Student: The target is DNA-directed RNA polymerase subunit Rpo5, with this sequence: MKKKKFNILDHELVPEHVILSKEEAEEVLKKFNIKPEQLPKILTTDPVVKAIGAKKGDIIKVIRKSKTALKSVVYRLVVEESEISPARDISAEMFGEE

The starting antibody Fv is: VH: QVQLVQSGAEVKKPGSSVKVSCKASGGTIGGHAVSWVRQAPGQGLEWMGWIFSDYEIKNYAQKFQGRVIITADESSNTAYMELNSLKSEDTAVYYCAKDDGGFDPDSDDNFNNGLDIWGQGTMVTVSS VL: DIVLTQTPLSLPVSLGDQASISCRSSQSLLDDKGNTYLHWYLQKPGQSPKLLIYKVSNRASGVPDRFSGSGSGTDFTLKISRVEAEDLGVYFCSQNAQGSPLTFGAGTKLELK

Here is the predicted structure of the unmutated complex.
């Protein structure tokens, strides 16, 4: 009986995370016409944030494969837990999103 | 090709809320931002905000910040605009509209081709 | 917010006339990559707005070539070379320059004399 390859866990469940430069982040915010606080959040305590060395205030580009094999790109603002509503995710709870 | 079909006319009392729906057919509600634009009787067009559901991002015009809630539901292919604390000045036709082009954040060109797909409009009348 | 000022607010015409509508922006609509995000819409009575011209001079699908747009920076013009009955209605300029909220001009009503 052969053991499963452990490295299979590395690829499809953990999308690529890239820390944007200051210039890249500014361009993204300008394209959407938003401030950083309007982005969905990711915590400084998140294992992927720690692994890539991202810090509070960084904007992370997340590159996901779509079901149709098209790239799916999303953005996250790195925040500390003290910057989030104690009971709620700010992006999910802003103006009753649902 | 993409069509936006809005919910029917509404009559509301001051202080209440209205929620207008905007269903896409012949394409997805996503792919680009969905804007909400209103027009009071005999007046011009006023942008209220947009939702970019693929990115989980919203942007509201300052005038409506705190009163408007824009959402989208992928499973029903529908966007929504809720306006709270209605006043008689909110009597208007409310439109959803979008660019039918795709959005690529790595492209210089994909946010800005104008609103080429419009819903039919929803009359909201606020009266005592 | 970027203010768009349209002139005239009312433009009486006869069918077959040439018509010209101005839109002036409170600040430049040119981005750092050479794009200019100024658009024109026609709203006929009882209808939704319809996109006519995007990015200054590009005709939207199905728009006749008697419609043309021009301008740069802060000054823009929509021209109709020969007005037809189906051209009557209210024309709006609009901008969605990056980094700014979307805004509209107040509109120009094209109507028969």
């Amino acid at each position: 009986m052969k053991k499963k390859k452990f490295n299979i866990l590395d690829h499809e469940l953990v999308p690529e995370h890239v820390i944007l430069s200051k210039e890249e982040a500014e361009e993204v915010l300008k394209k959407f016409n938003i401030k950083p606080e309007q982005l969905p959040k990711i915590l400084t305590t998140d294992p992927v944030v720690k692994a890539i060395g991202a810090k509070k205030g960084d904007i992370i580009k997340v590159i996901r494969k779509s079901k149709t094999a098209l790239k799916s790109v999303v953005y996250r603002l790195v925040v500390e837990e003290s910057e989030i509503s104690p009971a709620r995710d700010i992006s999910a709870e802003m103006f009753g999103e649902e | 090709q993409v069509q936006l079909v809005q919910s029917g006319a509404e009559v509301k009392k001051p202080g209440s809320s209205v929620k207008v729906s905007c269903k896409a057919s012949g394409g997805t509600i996503g792919g680009h931002a969905v804007s909400w634009v209103r027009q009071a009787p005999g007046q011009g067009l006023e942008w209220m905000g947009w939702i970019f559901s693929d990115y989980e991002i919203k942007n509201y015009a300052q005038k409506f910040q705190g009163r408007v809630i824009i959402t989208a539901d992928e499973s029903s292919n529908t966007a929504y605009m809720e306006l709270n604390s209605l006043k008689s000045e909110d009597t208007a036709v409310y439109y959803c509209a979008k660019d039918d082009g795709g959005f690529d954040p790595d492209s210089d060109d994909n946010f800005n081709n104008g609103l080429d797909i419009w819903g039919q409009g929803t009359m909201v009348t606020v009266s005592s | 917010d970027i203010v768009l000022t349209q002139t005239p607010l009312s433009l009486p015409v006869s069918l077959g006339d040439q018509a010209s509508i101005s839109c002036r922006s409170s600040q430049s609509l040119l981005d750092d990559k050479g794009n200019t995000y100024l658009h024109w819409y026609l709203q006929k009575p009882g209808q939704s707005p319809k996109l006519l011209i995007y990015k200054v001079s590009n005709r939207a699908s199905g728009v006749p070539d008697r419609f043309s747009g021009s301008g740069s920076g802060t000054d823009f013009t929509l021209k109709i070379s020969r007005v037809e009955a189906e051209d009557l209605g209210v024309y709006f300029c609009s901008q969605n320059a990056q980094g700014s909220p979307l805004t509209f001009g107040a509109g120009t009503k094209l109507e028969l004399k």

Where do they meet?

Tutor: Around the target's Phe32, in a helix it shares with Lys30 and Lys31, beside a loop carrying Asn33 and Ile34 and a strand carrying Val73 and Tyr75. Heavy-chain CDR-H2 and CDR-H3 make most of the contacts, with help from light-chain CDR-L3. Numbering runs sequentially along each chain. Every structure and binding outcome here is predicted, not measured. Each round makes substitutions in the template, the best design so far.

Student: What happens with heavy-chain W50Y + E56P and light-chain G99W?

Tutor: Computed binding goes down sharply. In the template, heavy-chain Trp50 rests against target Ile34, heavy-chain Glu56 forms a salt bridge with target Arg76, and light-chain Gly99 grazes target Asn33. Proline removes a charge and tryptophan may crowd the loop, but the variant has no reliable placement to check.

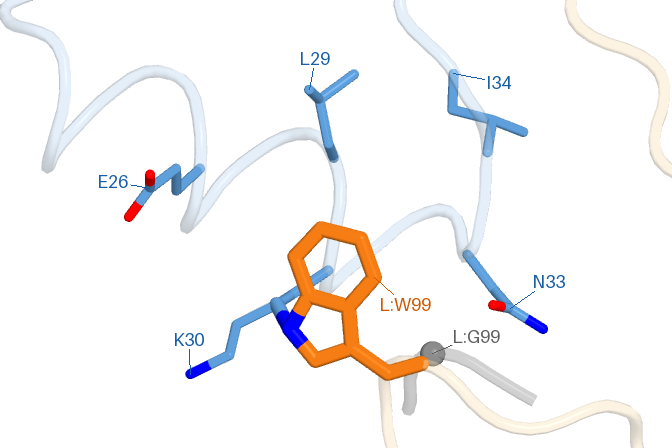
Light-chain G99W near target Lys30, Asn33 and Ile34, with the old side chain gray, the new one orange and target residues blue, as in all close-ups. Here and below, any dashes link polar atoms that lie close in one sampled model; only those that persist from model to model count as bonds in the text.

Student: And heavy-chain F52L + D106L?

Tutor: That pair is far inferior by the score. Heavy-chain Phe52 lies against target Phe32, while Asp106 only brushes the target's Lys31 and Lys61. Losing an aromatic partner or an acid near lysines could each hurt, though the new pose is too uncertain to say.

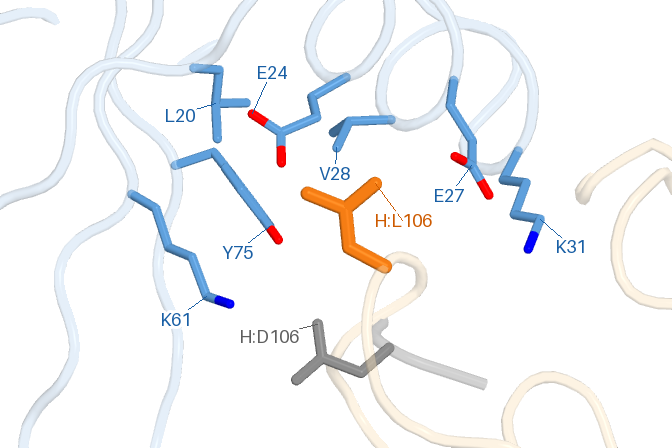
Heavy-chain D106L, with target Glu27, Val28, Lys31 and Lys61.

Student: What about heavy-chain Y55M + G101R?

Tutor: Computed binding goes up, and this becomes the template. Heavy-chain Met55 keeps the tyrosine's contacts with target Phe32 and Tyr75 and exchanges Val73 for Val74. Position 101 has no stable contact before or after. The pose shifts: heavy-chain Glu56 leaves target Arg76 for Pro40, and heavy-chain Asn59 gains hydrogen bonds to target Gln38 and the Phe32 backbone. Flexible methionine may allow this seating, but neither substitution is tested alone.

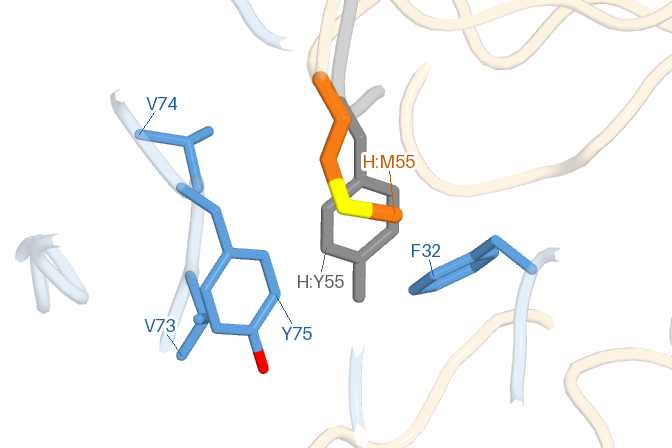
Heavy-chain Y55M beside target Phe32, Val73, Val74 and Tyr75.

Student: With Met55 and Arg101 in place, how does heavy-chain D104H + D106V + F111D fare?

Tutor: It is much inferior by the score. Heavy-chain Asp106 has a salt bridge to target Lys71 in this template, which valine trades for contact with Leu70. Heavy-chain Phe111 covers target Lys31 and Phe32, whereas aspartate makes no lasting contact, and position 104 makes none either way. The pose moves, and heavy-chain Phe52 also leaves target Phe32, so lost aromatic cover is a plausible cause.

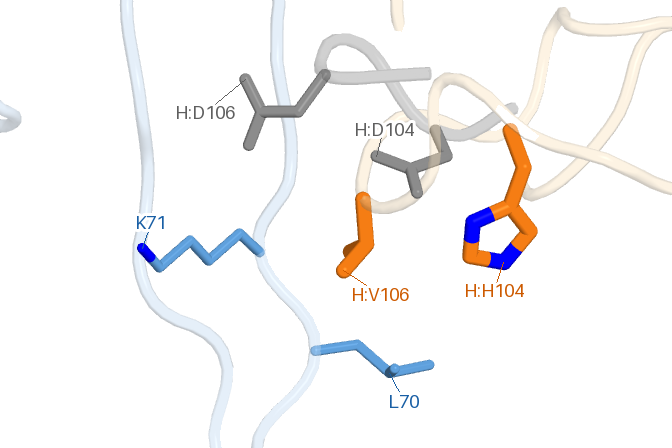
Heavy-chain D106V and D104H near target Leu70 and Lys71, with the old binder overlaid on the new pose.

Student: Suppose we take heavy-chain K58R + N59V + N110V.

Tutor: Computed binding drops steeply. Heavy-chain Asn59 hydrogen-bonds to target Gln38 and the backbone of Phe32 and Asn33, which a valine side chain cannot do. Heavy-chain Arg58 loses the lysine's backbone hydrogen bond to target Gln38. Heavy-chain Val110 settles against target Lys31, apparently too little compensation.

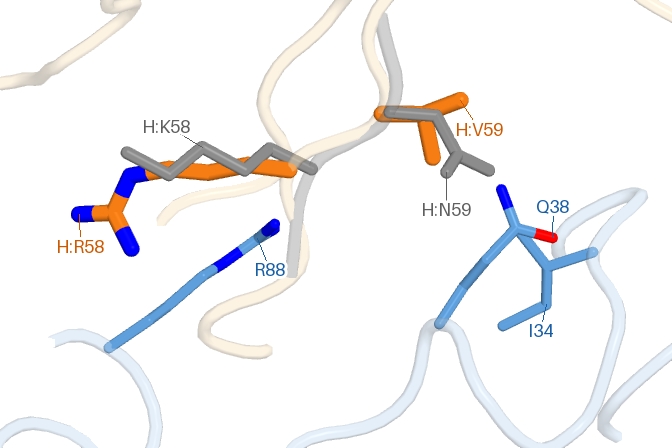
Heavy-chain N59V and K58R with target Ile34, Gln38 and Arg88, the old binder overlaid on the new pose.

Student: And heavy-chain I57V + F103S with light-chain K33R?

Tutor: By the score it is far inferior, with no trustworthy pose. In the template, heavy-chain Ile57 touches target Phe32, Ile34 and Leu39, heavy-chain Phe103 touches target Lys31 and Phe32, and light-chain Lys33 pairs with target Glu27. Arginine keeps the charge, so shrinking the hydrophobic side chains is the likelier problem.

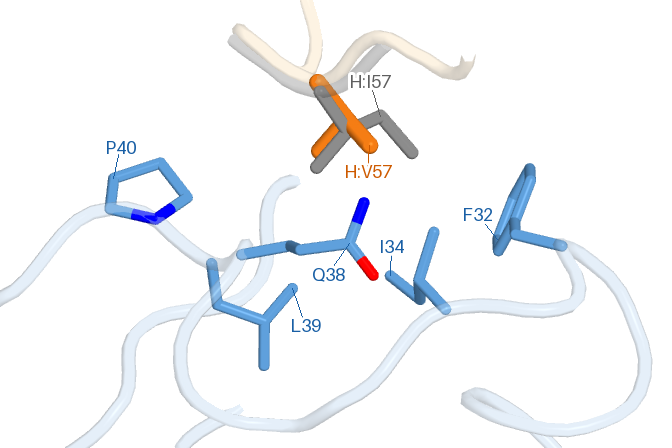
Heavy-chain I57V near target Phe32, Ile34 and Leu39, with the variant overlaid on the earlier pose.

Student: What comes of heavy-chain E56Y + R101Y with light-chain D32E?

Tutor: This design is superior by the score, and all three substitutions enter the template. Where heavy-chain Glu56 touches target Pro40, tyrosine also reaches Val74 and Phe95, a nonpolar patch that suits a broad ring. Heavy-chain Met55 moves from target Val74 to Val73. Heavy-chain Tyr101 only skims target Leu70, and light-chain Glu32 keeps the aspartate's salt bridge to target Lys30. Tyr56 looks the likeliest contributor, though it is not isolated.

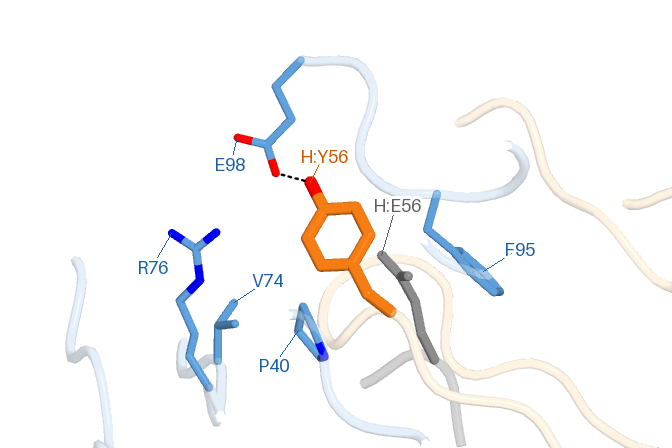
Heavy-chain E56Y with target Pro40, Val74, Arg76 and Phe95.

Student: From there, what does heavy-chain Y56D + P105R + F111Y do?

Tutor: Computed binding goes down a long way, and the placement becomes unreliable. Aspartate offers little to the patch under heavy-chain Tyr56. Heavy-chain Pro105 sits against target Lys71 and Val73, where arginine could meet a like charge, and Tyr111 would bring a hydroxyl toward target Lys31 and Phe32. Any of these could matter.

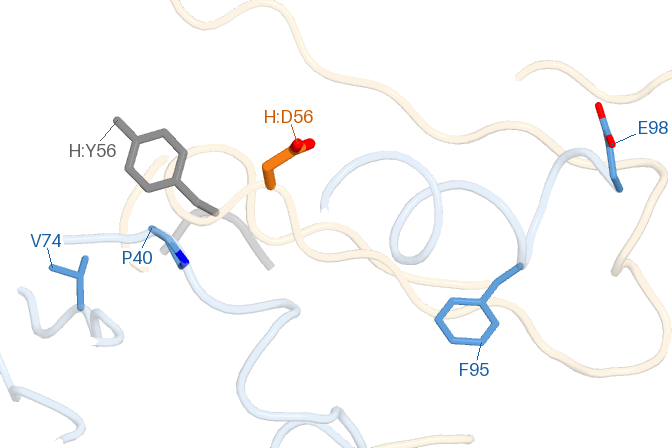
Heavy-chain Y56D near target Pro40, Val74 and Phe95.

Student: How about heavy-chain S53I + N59T?

Tutor: The result is far inferior by the score, and its pose is uncertain. Heavy-chain Ser53 just reaches target Phe95, and isoleucine may not fit there. Threonine is polar but shorter than heavy-chain Asn59, so, like valine, it probably cannot reproduce the amide's hydrogen bonds.

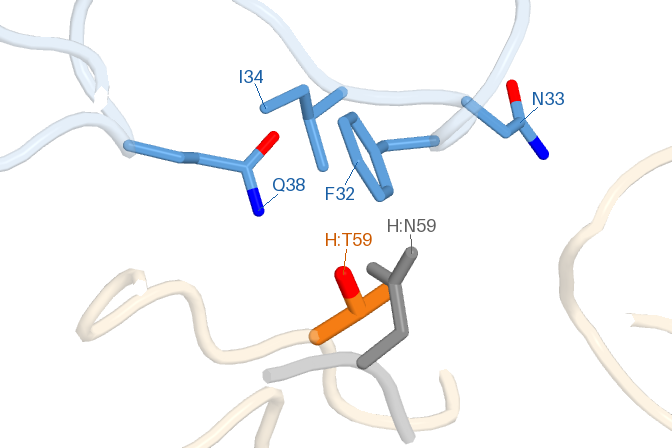
Heavy-chain N59T beside target Phe32, Asn33, Ile34 and Gln38.

Student: And heavy-chain M55I + D106V + S107D?

Tutor: Computed binding falls heavily. Heavy-chain Ile55 keeps target Phe32 but gives up Val73 and Tyr75 for Val74. Heavy-chain Val106 loses the Lys71 salt bridge and lies against target Glu27, while heavy-chain Phe103 leaves target Phe32. Heavy-chain Asp107 gains a salt bridge to target Lys61, which evidently does not offset these losses.

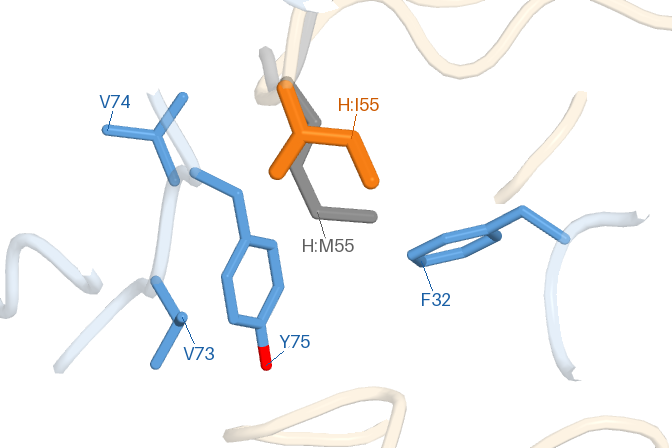
Heavy-chain M55I with target Phe32, Val73, Val74 and Tyr75.

Student: What does heavy-chain D106M + D109G give?

Tutor: A large drop in computed binding. Heavy-chain Met106 swaps the salt bridge to target Lys71 for contact with Glu24 and Val28, and Gly109 loses the aspartate's backbone hydrogen bond to target Lys31. The pose shifts, taking heavy-chain Tyr56 off target Val74 and Phe95. Changes in one loop can apparently unseat another.

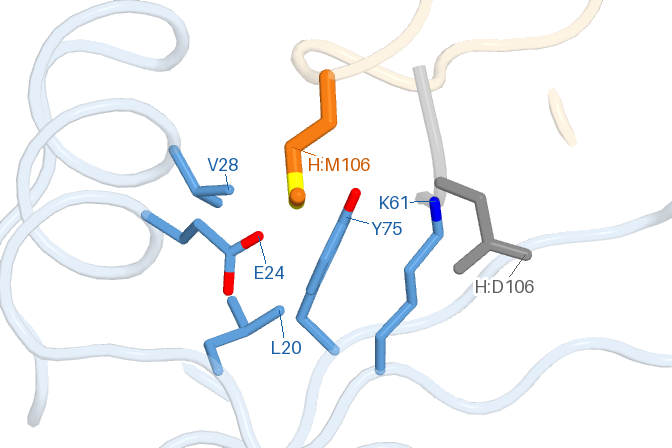
Heavy-chain D106M near target Leu20, Glu24 and Val28, with the old binder overlaid on the new pose.

Student: And heavy-chain S53V + S107T with light-chain E32A?

Tutor: It is greatly inferior by the score, and no dependable pose emerges. Alanine cannot keep light-chain Glu32's salt bridge to target Lys30. The heavy-chain serines only graze target Phe95 and Lys31, respectively, but branched replacements might disturb their loops.

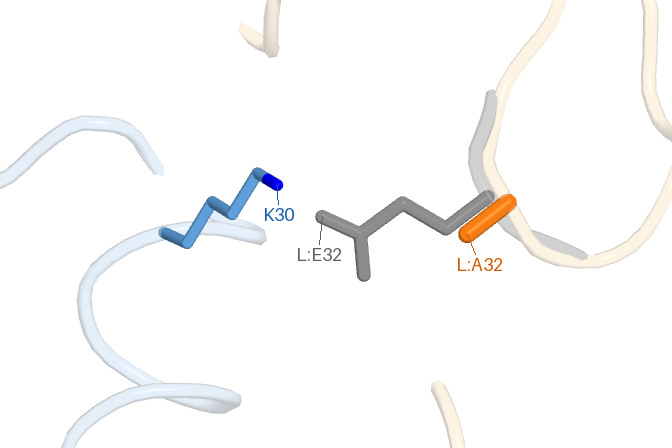
Light-chain E32A and target Lys30, with the variant overlaid on the earlier pose.

Student: What about light-chain E32D + S100T?

Tutor: Computed binding goes down, though less drastically. Light-chain Asp32 still pairs with target Lys30, and Thr100 keeps the backbone hydrogen bond to target Asn33 while adding a side-chain bond. Heavy-chain Tyr56 slips off target Val74, but the local contacts do not explain the decline.

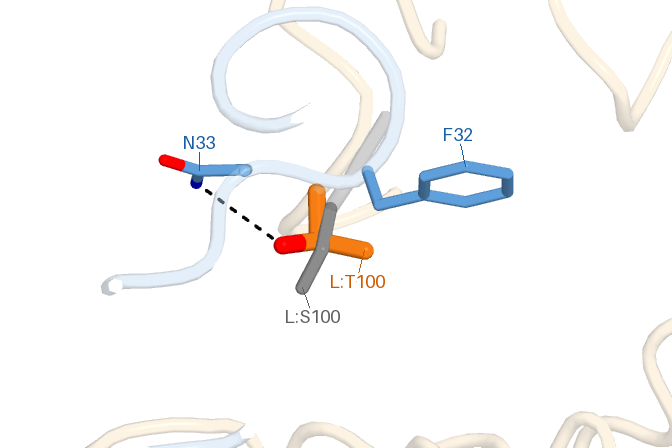
Light-chain S100T beside target Phe32 and Asn33.

Student: How does heavy-chain Y56N + Y101L come out?

Tutor: Far inferior by the score. Neither new residue holds a stable contact. Heavy-chain Tyr101 has little to lose, but Tyr56 covers target Pro40, Val74 and Phe95, probably too much surface for a small amide. As the pose shifts, heavy-chain Met55 takes over the first two, while heavy-chain Lys58 and Asn59 lose their hydrogen bonds to target Gln38.

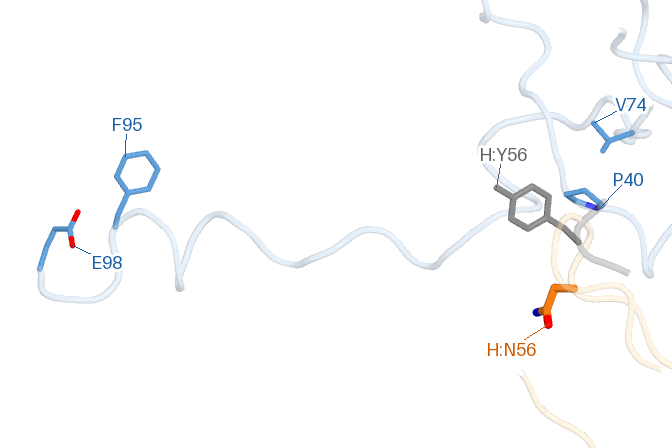
Heavy-chain Y56N near target Pro40, Val74 and Phe95.

Student: And heavy-chain K58N + Y101E with light-chain S100A?

Tutor: Computed binding is essentially unchanged, and the template stays. Heavy-chain Asn58 gives up the lysine's contact with target Phe95 and its backbone bond to Gln38, and heavy-chain Asn59 loses Gln38 too, so those contacts seem dispensable here. Heavy-chain Glu101 skims target Leu70 as tyrosine does. Light-chain Ala100 still bonds to target Asn33, since that interaction uses the binder's backbone.

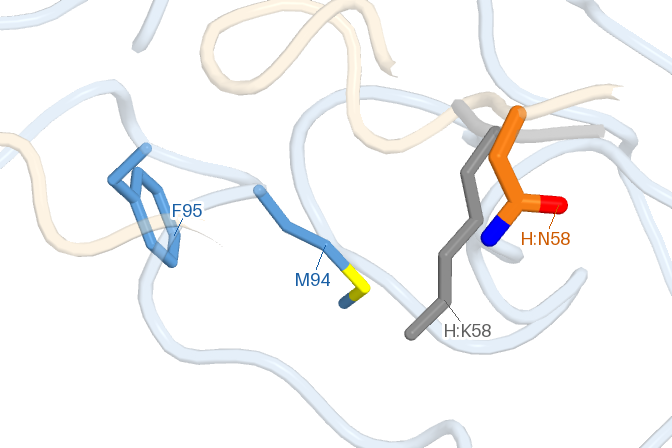
Heavy-chain K58N with target Met94 and Phe95.

Student: What happens with heavy-chain D106L and light-chain K33R + S100V?

Tutor: Computed binding goes down substantially. Heavy-chain Leu106 nestles against target Leu20, Glu24, Glu27 and Val28 but forfeits the Lys71 salt bridge, and heavy-chain Pro105 leaves target Val73. Light-chain Arg33 keeps the pairing with target Glu27, while Val100 touches target Asn33 without the hydrogen bond. Added hydrophobic contact seems a poor exchange for those polar links.

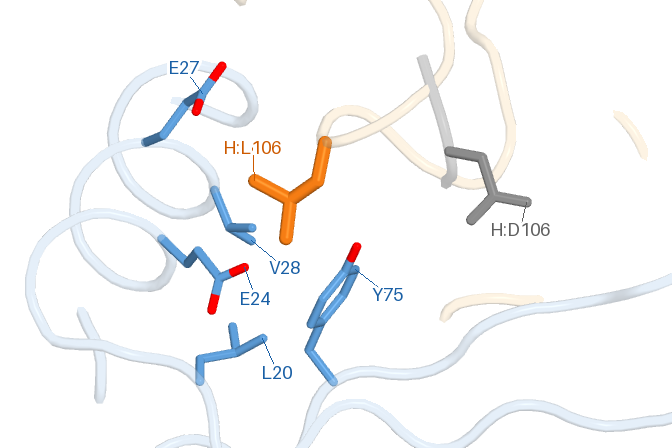
Heavy-chain D106L with target Leu20, Glu24, Glu27 and Val28, the old binder overlaid on the new pose.

Student: And heavy-chain M55Y + Y56E?

Tutor: Restoring these starting residues is much inferior by the score. Heavy-chain Tyr55 keeps target Phe32 and Val73 but misses Tyr75. Heavy-chain Glu56 forms salt bridges with target Arg64 and Arg76 and still touches Phe95, but loses Pro40 and Val74. Heavy-chain Phe111 also leaves target Lys31 and Phe32. The new charge pairs appear not to repay the lost packing.

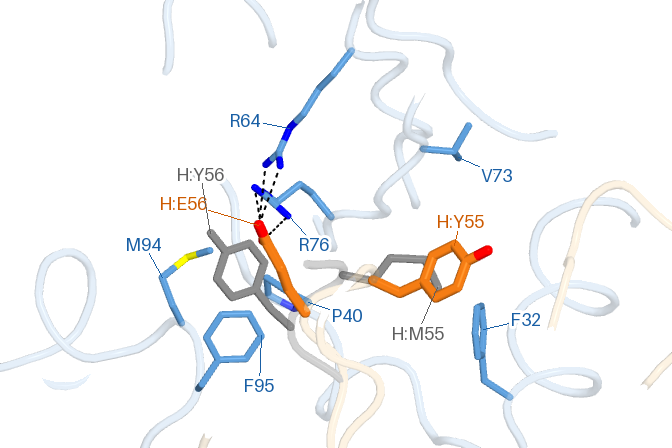
Heavy-chain Y56E and M55Y with target Phe32, Arg64, Val73, Arg76 and Phe95.

Student: What about heavy-chain I51L + Y56R + D108W?

Tutor: Computed binding sinks sharply. Heavy-chain Leu51 touches target Phe95 as isoleucine does, and Arg56 keeps target Pro40 and Phe95 while trading Val74 for Ala92. Heavy-chain Trp108 gains contact with target Val28 and Lys31, where aspartate holds none, and heavy-chain Met55 loses target Val73. These changes do not readily explain so large a fall.

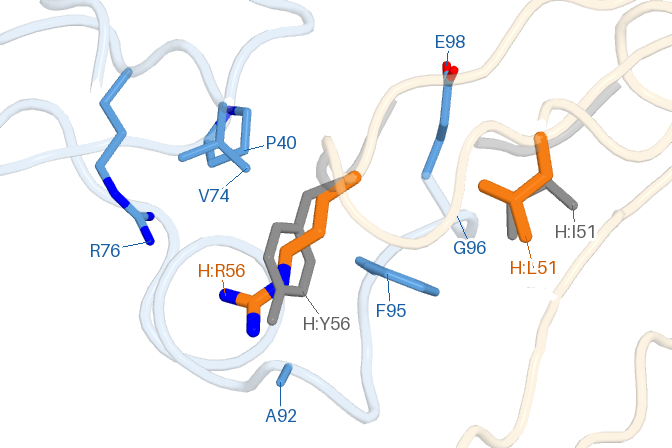
Heavy-chain Y56R and I51L with target Pro40, Val74, Ala92 and Phe95.

Student: Which design is best overall?

Tutor: The one carrying heavy-chain Y55M + E56Y + G101Y and light-chain D32E. It is superior to the start by the score, with a confidently predicted interface: VH: QVQLVQSGAEVKKPGSSVKVSCKASGGTIGGHAVSWVRQAPGQGLEWMGWIFSDMYIKNYAQKFQGRVIITADESSNTAYMELNSLKSEDTAVYYCAKDDYGFDPDSDDNFNNGLDIWGQGTMVTVSS VL: DIVLTQTPLSLPVSLGDQASISCRSSQSLLDEKGNTYLHWYLQKPGQSPKLLIYKVSNRASGVPDRFSGSGSGTDFTLKISRVEAEDLGVYFCSQNAQGSPLTFGAGTKLELK

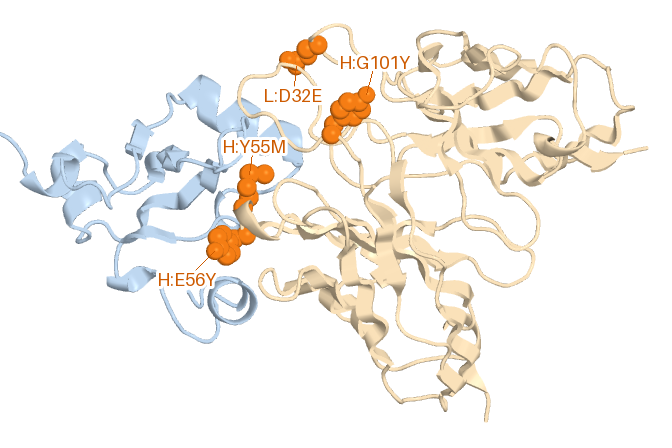
The whole final complex, with the target pale blue, the binder pale orange and side chains that differ from the start as orange spheres.

Student: So what does this target want from a binder?

Tutor: The predictions favor a hydrophobic enclosure for target Phe32, built from heavy-chain Trp50, Phe52, Met55, Ile57, Phe103 and Phe111. They favor flexible methionine at heavy-chain 55 and an aromatic ring at 56 spanning target Pro40, Val74 and Phe95. Around that core, they favor heavy-chain Asn59 bonding to the target backbone, and complementary charges: heavy-chain Asp106 for target Lys71, a light-chain acid at 32 for target Lys30, and light-chain Lys33 for target Glu27. Heavy-chain 58 and 101 appear more tolerant.

They disfavor shrinking the core side chains, replacing heavy-chain Tyr56 with a charged or small polar residue, branched residues at heavy-chain 53 or 59, and hydrophobic ones at 106, even when these add contacts. Because every round combines substitutions, each preference remains an inference.